Mutating a nanobody against a putative ferredoxin

Our target is a putative 2Fe-2S ferredoxin from Sphingomonadales: MPKVTYRPVNGDAITVDAFPDMTLMEIALCNDIPGIVGLCGGICSCATCHVYIDDAWVARLPQPTGEERDMVDGLDNARPTSRLGCQVTVTDALDGLVVEVAEEA

Our starting nanobody, numbered sequentially along the chain, is: QVQLQESGGGLVQAGGSLRLSCAASGGTFRIYAMGWFRQAPGKEREFVAASNFIVDRPYYADSVRGRFTISRDNAKNTVYLEMNSLKPEDTAVYYCAAIARDYSSGGSRYGDDFWGQGTQVTVSS

Backbone model:
């Protein structure tokens, strides 16, 4: 089972297990990760699952779609490492992935 | 501690069907997700299917999509795998796995992984 580490805005890093094909948002909701809400249910129409991908991992992820990129670009706290957690599927290749939970905008 | 018990394995002819069950028990716990992995002799263990108990979503490996159906019964902390159109390459030991929080121990306040002992599925040609 791949593992994912979430660094919340406040508190210690949280490492949890996932099944392959779960998204970062789904994993977070399964583990009550602080700061990830998922209001749109993962349809890429809101930013309540905003995370920053750790620098060590950014190059290993697929590039975001134009739709995701447009949504992220509209956020006040966007960074070059920003992704929407509903758009990042965790596979066995991403075992050990580290993300930082973004502050709610 | 949470314990997982598989049942329903056996021998079946190609094209046949089987239904696996996995039930969680032992102490006080909450299931977040349950699913299945399988391991054939000489191969690495591979993902088969899982059910998310929180967001009510299934997940399938490409090799089983359309042939296997996963379902769950939250009240019984049980997941079922209905396997149809079975092929000899589906022959493996099938392991139940769960992401769950076990309140009975002083462990993590977040989900941990738990595994069953496995059940043999053999598909003859």
């Amino acid at each position: 089972m791949p593992k994912v580490t979430y660094r919340p805005v406040n508190g210690d890093a949280i490492t949890v297990d996932a099944f392959p094909d779960m998204t970062l948002m789904e994993i977070a909701l399964c583990n009550d990760i602080p700061g990830i809400v998922g209001l749109c249910g993962g349809i890429c129409s809101c930013a309540t699952c905003h995370v920053y991908i750790d620098d060590a991992w950014v190059a290993r992820l697929p590039q975001p779609t134009g739709e995701e990129r447009d949504m992220v670009d509209g956020l006040d706290n966007a960074r070059p490492t920003s992704r929407l957690g509903c758009q990042v599927t965790v596979t066995d290749a991403l075992d050990g992935l580290v993300v930082e939970v973004a502050e709610e905008a | 501690q949470v314990q997982l018990q598989e049942s329903g394995g056996g021998l079946v002819q190609a094209g046949g069907s089987l239904r696996l069950s996995c039930a969680a028990s032992g102490g006080t716990f909450r299931i977040y997700a349950m699913g299945w992995f399988r391991q054939a002799p000489g191969k690495e263990r591979e993902f088969v299917a899982a059910s998310n108990f929180i967001v009510d979503r299934p997940y399938y490996a490409d090799s089983v999509r359309g042939r296997f159906t996963i379902s769950r019964d939250n009240a019984k902390n049980t997941v079922y795998l209905e396997m149809n159109s079975l092929k000899p390459e589906d022959t493996a030991v099938y392991y139940c796995a769960a992401i769950a929080r076990d309140y009975s121990s002083g462990g993590s306040r977040y989900g941990d992984d738990f595994w069953g002992q496995g059940t043999q599925v053999t598909v003859s040609s």

Every structure and every verdict on binding here is computed rather than measured.

Trial 1. We begin with Y32K, Y59H and D113L, and the design ranks higher, becoming the running best. In the binder's CDR1, Lys32 adds a salt bridge to target Asp32. In CDR2, His59 keeps tyrosine's hydrogen bond to target Glu26 and also bonds to Asp21. In CDR3, Leu113 still lies against target Met1 and Asp17, giving up a backbone hydrogen bond but removing a negative charge beside that aspartate. Any of these could explain the gain.

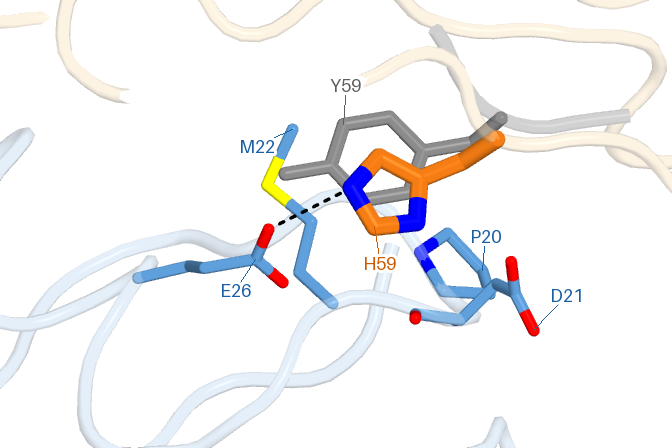
Y59H near target Asp21, Met22 and Glu26, with the old side chain gray, the new one orange and target residues blue. Throughout, dashed lines are the polar contacts of just the one model drawn; the description keeps to bonds found in a majority of the models.

Trial 2. Now K32Y and H59Y restore both tyrosines, and the ranking holds about level. Binder Tyr32 hydrogen-bonds to target Asp32 in place of the salt bridge, and Tyr59 bonds to target Glu26 but not Asp21. This variant differs from the start only by D113L, so that mutation appears sufficient for the earlier gain, probably by relieving repulsion. The running best keeps Lys32 and His59.

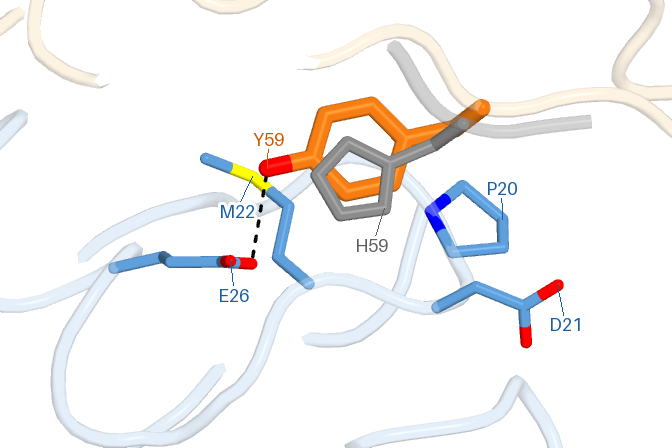
H59Y beside target Asp21, Met22 and Glu26.

Trial 3. Together, A33L, N52V and Y110T rank far lower. Binder Leu33 reaches beyond target Phe19 to Met22 and Cys30, and Val52 also settles against Met22. Thr110 loses tyrosine's packing against target Ile14. Crowding near Phe19 or the loss of that ring may outweigh the added contact.

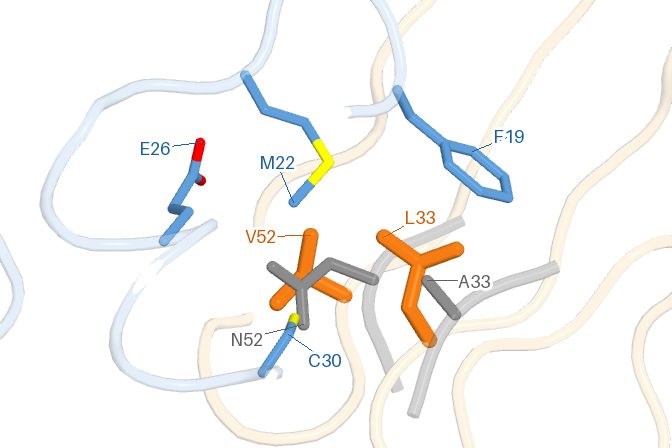
A33L and N52V among target Phe19, Met22, Glu26 and Cys30.

Trial 4. G35N, A50I and H59F are predicted to be very harmful. No reliable pose emerges, so we reason from the old contacts. Binder Gly35 and Ala50 sit by target Phe19, where larger side chains may not fit, and phenylalanine cannot supply the hydrogen bonds of binder His59.

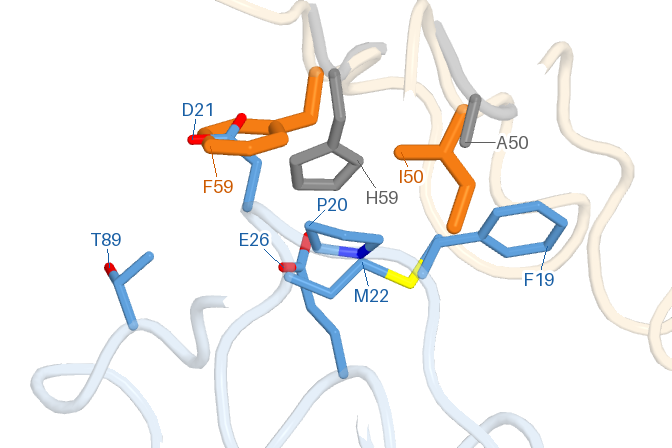
H59F and A50I laid onto the earlier pose, near target Phe19, Asp21 and Glu26.

Trial 5. With I99A and G107R, both in CDR3, the design ranks higher, and we carry both forward. Binder Ala99 only grazes target Phe19, where isoleucine packed, while Leu113 now reaches that ring. Binder Gly111 gains a backbone-to-backbone hydrogen bond with target Asp17, although our Asp112 also comes near that like charge. Arg107 makes no lasting contact. The smaller residue may let the loop settle, but we cannot separate that from the added positive charge.

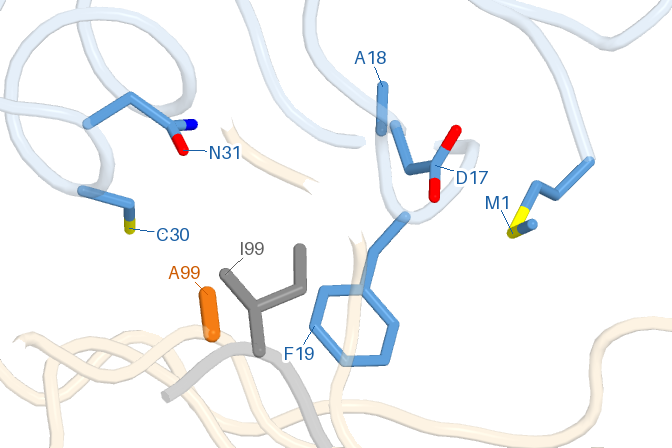
I99A with target Asp17, Phe19 and Cys30.

Trial 6. Next come G35V, A98G and D112Y, which rank far lower and leave the pose uncertain. Binder Gly35 and Ala98 both skim target Phe19 in the running best. Valine may crowd the ring, and glycine may loosen the base of CDR3. Removing the charge beside target Asp17 does not rescue the combination.

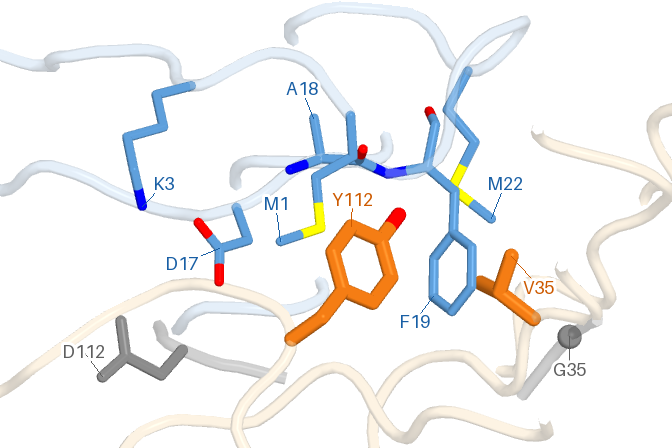
D112Y and G35V laid onto the earlier pose, near target Lys3, Asp17 and Phe19.

Trial 7. For A97Q, A99L and G111D, the prediction is severe harm, with no dependable placement on the target. Binder Ala97 and Ala99 border target Phe19, so bulk is again a suspect. Aspartate at binder position 111 would also put a negative charge where glycine's backbone meets target Asp17.

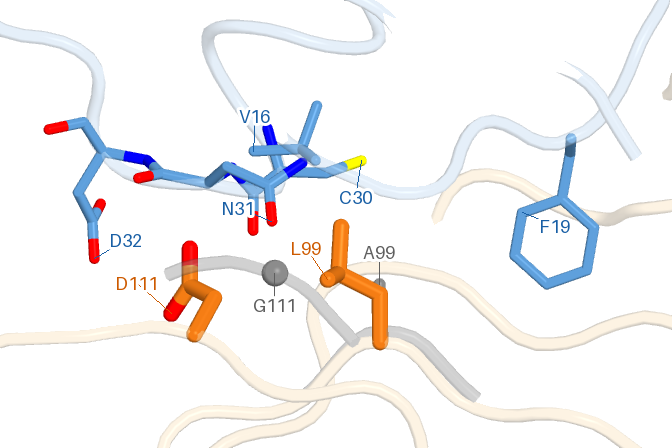
G111D and A99L laid onto the earlier pose, near target Val16, Phe19 and Asn31.

Trial 8. V55N, A99N and Y110N are predicted to be harmless but no help, so the running best stands. Binder Asn55 trades packing for a hydrogen bond to target Glu26, while His59 loses its own bond there. Binder Asn99 touches target Cys30 and bonds to Asn31, and position 110 stays marginal. These polar surroundings seem to accept amides without rewarding them.

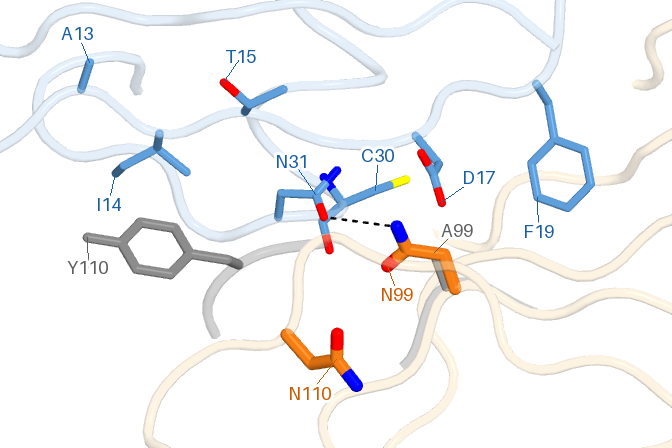
A99N and Y110N near target Thr15, Cys30 and Asn31.

Trial 9. F53W, P58T and D112E are predicted to be helpful, and all join the running best. Neither CDR2 position, 53 or 58, has steady contact before or after. Binder Glu112 only brushes target Asp17, without aspartate's close approach of like charges, while binder Arg65 loses a salt bridge to target Asp21. Reduced repulsion is plausible, but so is an indirect effect on CDR2.

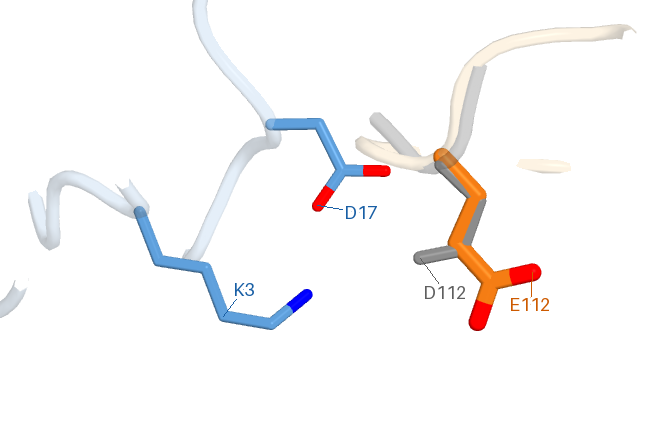
D112E beside target Lys3 and Asp17.

Trial 10. We return to K32Y and H59Y, and this time they rank far lower. As before, the salt bridge to target Asp32 becomes a hydrogen bond, and bonding to Asp21 disappears. Now, however, binder Gly111 and Leu113 also lose their backbone hydrogen bonds with target Asp17, and Leu113 leaves Phe19. The cost of this pair apparently depends on the surrounding loops.

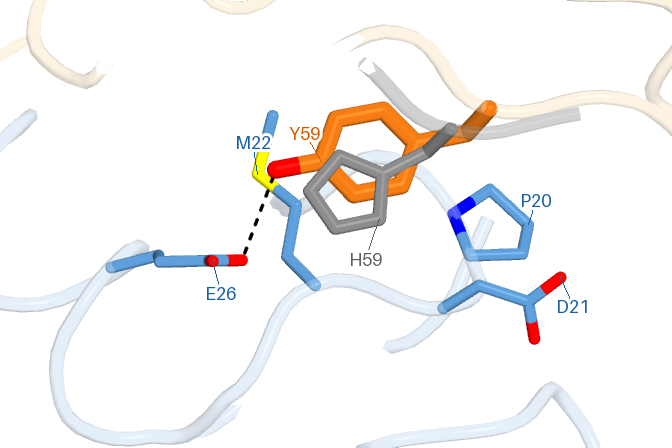
H59Y with target Pro20, Asp21, Met22 and Glu26.

Trial 11. A97Q, R101Y and Y110F rank far below the running best, and no trustworthy pose results. Binder Arg101 has a salt bridge to target Asp32 that tyrosine cannot keep, whereas Tyr110 only skims target Asn31. Glutamine at binder position 97 recurs from trial 7, suggesting, without proving, that space beside target Phe19 is tight.

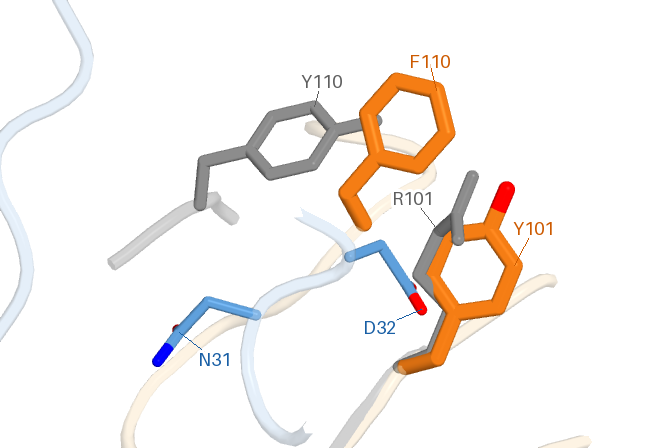
Y110F and R101Y laid onto the earlier pose, by target Asn31 and Asp32.

Trial 12. The combination of K32Y, W53R and H59Y is predicted to be strongly harmful. Binder position 53 still has no steady partner, and the tyrosines again forfeit lysine's salt bridge and histidine's bonding to target Asp21. Binder Arg30 picks up a salt bridge to target Asp32, evidently without making up the difference.

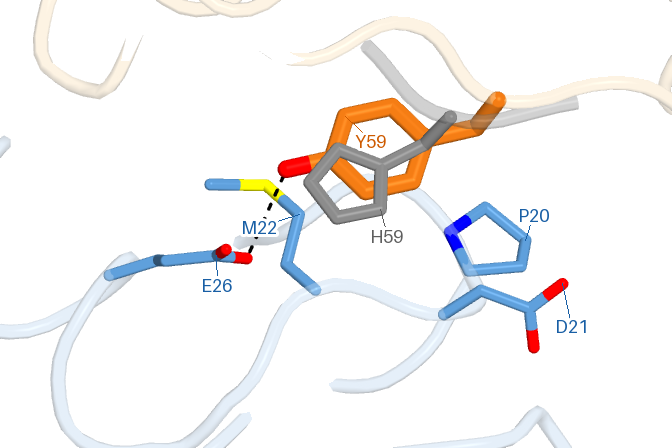
H59Y facing target Asp21, Met22 and Glu26.

Trial 13. Pairing A33I with H59Y sends the ranking far lower and leaves the complex unresolved. Branched isoleucine may be too large where binder Ala33 meets target Phe19, echoing leucine in trial 3. Losing histidine's bonds to target Asp21 could contribute too.

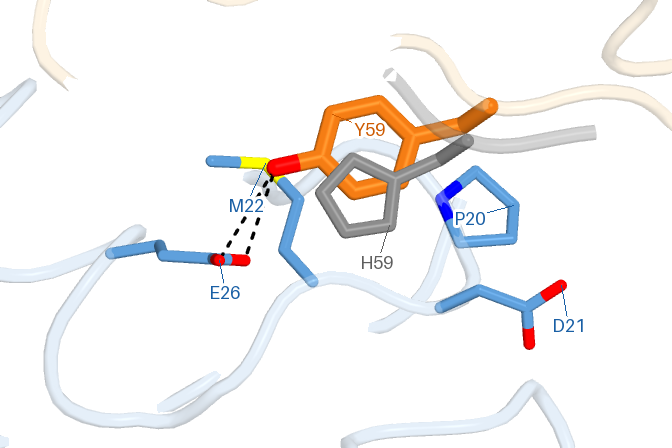
H59Y alongside target Pro20, Asp21 and Glu26.

Trial 14. With G35A, V55E and L113I, we rank far lower. Binder Ala35 now presses against target Phe19, but framework Phe47 loses that ring. Binder Glu55 brings an acid against target Glu26, Ile113 lacks leucine's packing and backbone bond with target Asp17, and His59 loses a bond to Asp21. Repulsion and altered packing are both reasonable explanations.

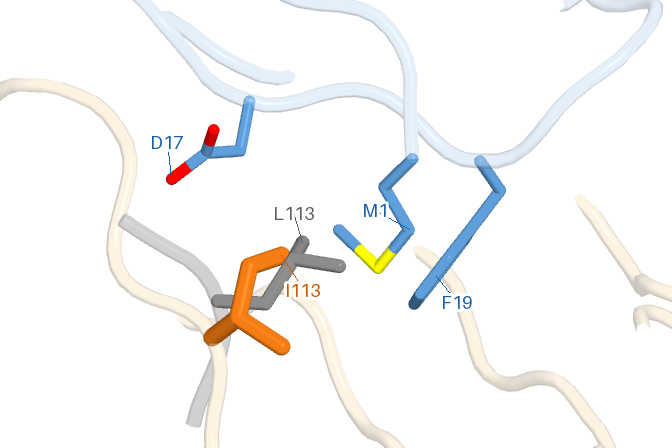
L113I among target Met1, Asp17 and Phe19.

Trial 15. K32L, R101T and G111Y are predicted to do great harm, and the binder finds no convincing pose. The mutations remove the positive charges that pair with target Asp32. They also place a large ring where binder Gly111 brings its backbone up to target Asp17.

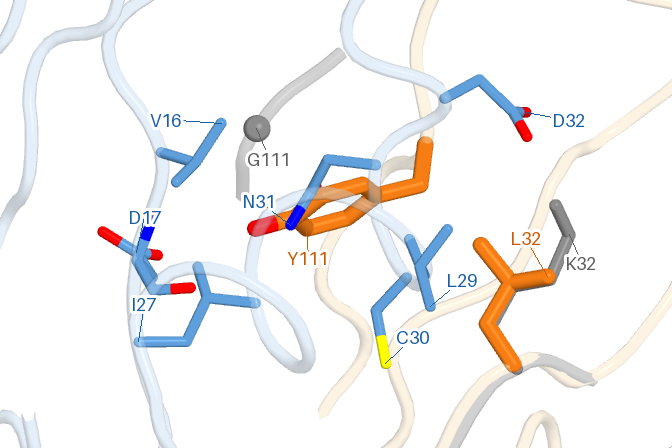
G111Y and K32L laid onto the earlier pose, near target Asp17, Cys30 and Asp32.

Trial 16. I54V, V55T and A99N leave the ranking essentially unchanged and are not kept. Binder position 54 shifts from target Leu29 to Cys30, Thr55 adds a hydrogen bond to target Glu26, and Asn99 bonds to target Asn31. These new bonds may merely replace bonds to water.

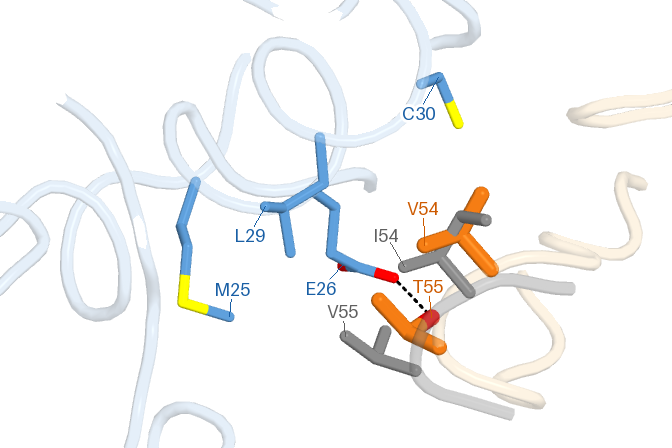
V55T and I54V beside target Glu26, Leu29 and Cys30.

Our overall best comes from trial 9 and ranks far higher than the start, with a confidently predicted interface. It carries Y32K, F53W, P58T, Y59H, I99A, G107R, D112E and D113L: QVQLQESGGGLVQAGGSLRLSCAASGGTFRIKAMGWFRQAPGKEREFVAASNWIVDRTHYADSVRGRFTISRDNAKNTVYLEMNSLKPEDTAVYYCAAAARDYSSGRSRYGELFWGQGTQVTVSS

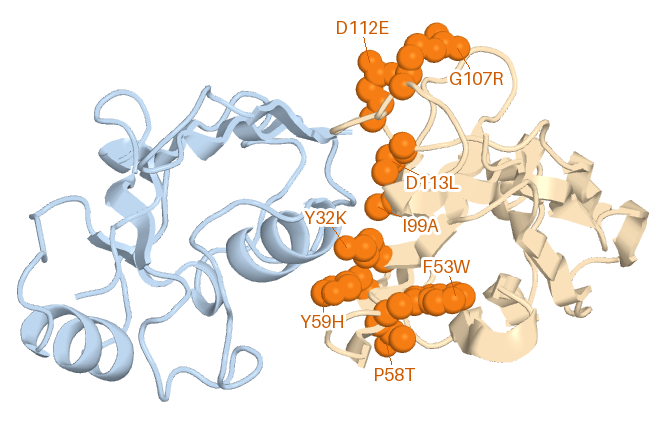
The final complex, with the target pale blue, the binder pale orange and side chains that differ from the start as orange spheres.

So what does this target want? The predictions favor a hydrophobic seat for its Met1, Phe19 and Pro20, built from binder Phe37, Phe47, Leu113 and Trp115. Around target Phe19, they favor small binder residues: Ala33, Gly35, Ala50 and Ala97. Every variant enlarging one of these ranks far lower, though always alongside other mutations. Position 99 accepts alanine or asparagine.

Around that seat, the predictions favor accommodating the target's acids. Its Asp17 suits neutral Leu113, our best-isolated improvement, and the backbone of Gly111. Its Asp21 and Glu26 suit hydrogen bonding from His59, and its Asp32 suits positive Lys32 and Arg101. What they suggest avoiding is crowding Phe19, placing negative charge close against those acids, or stripping away their partners.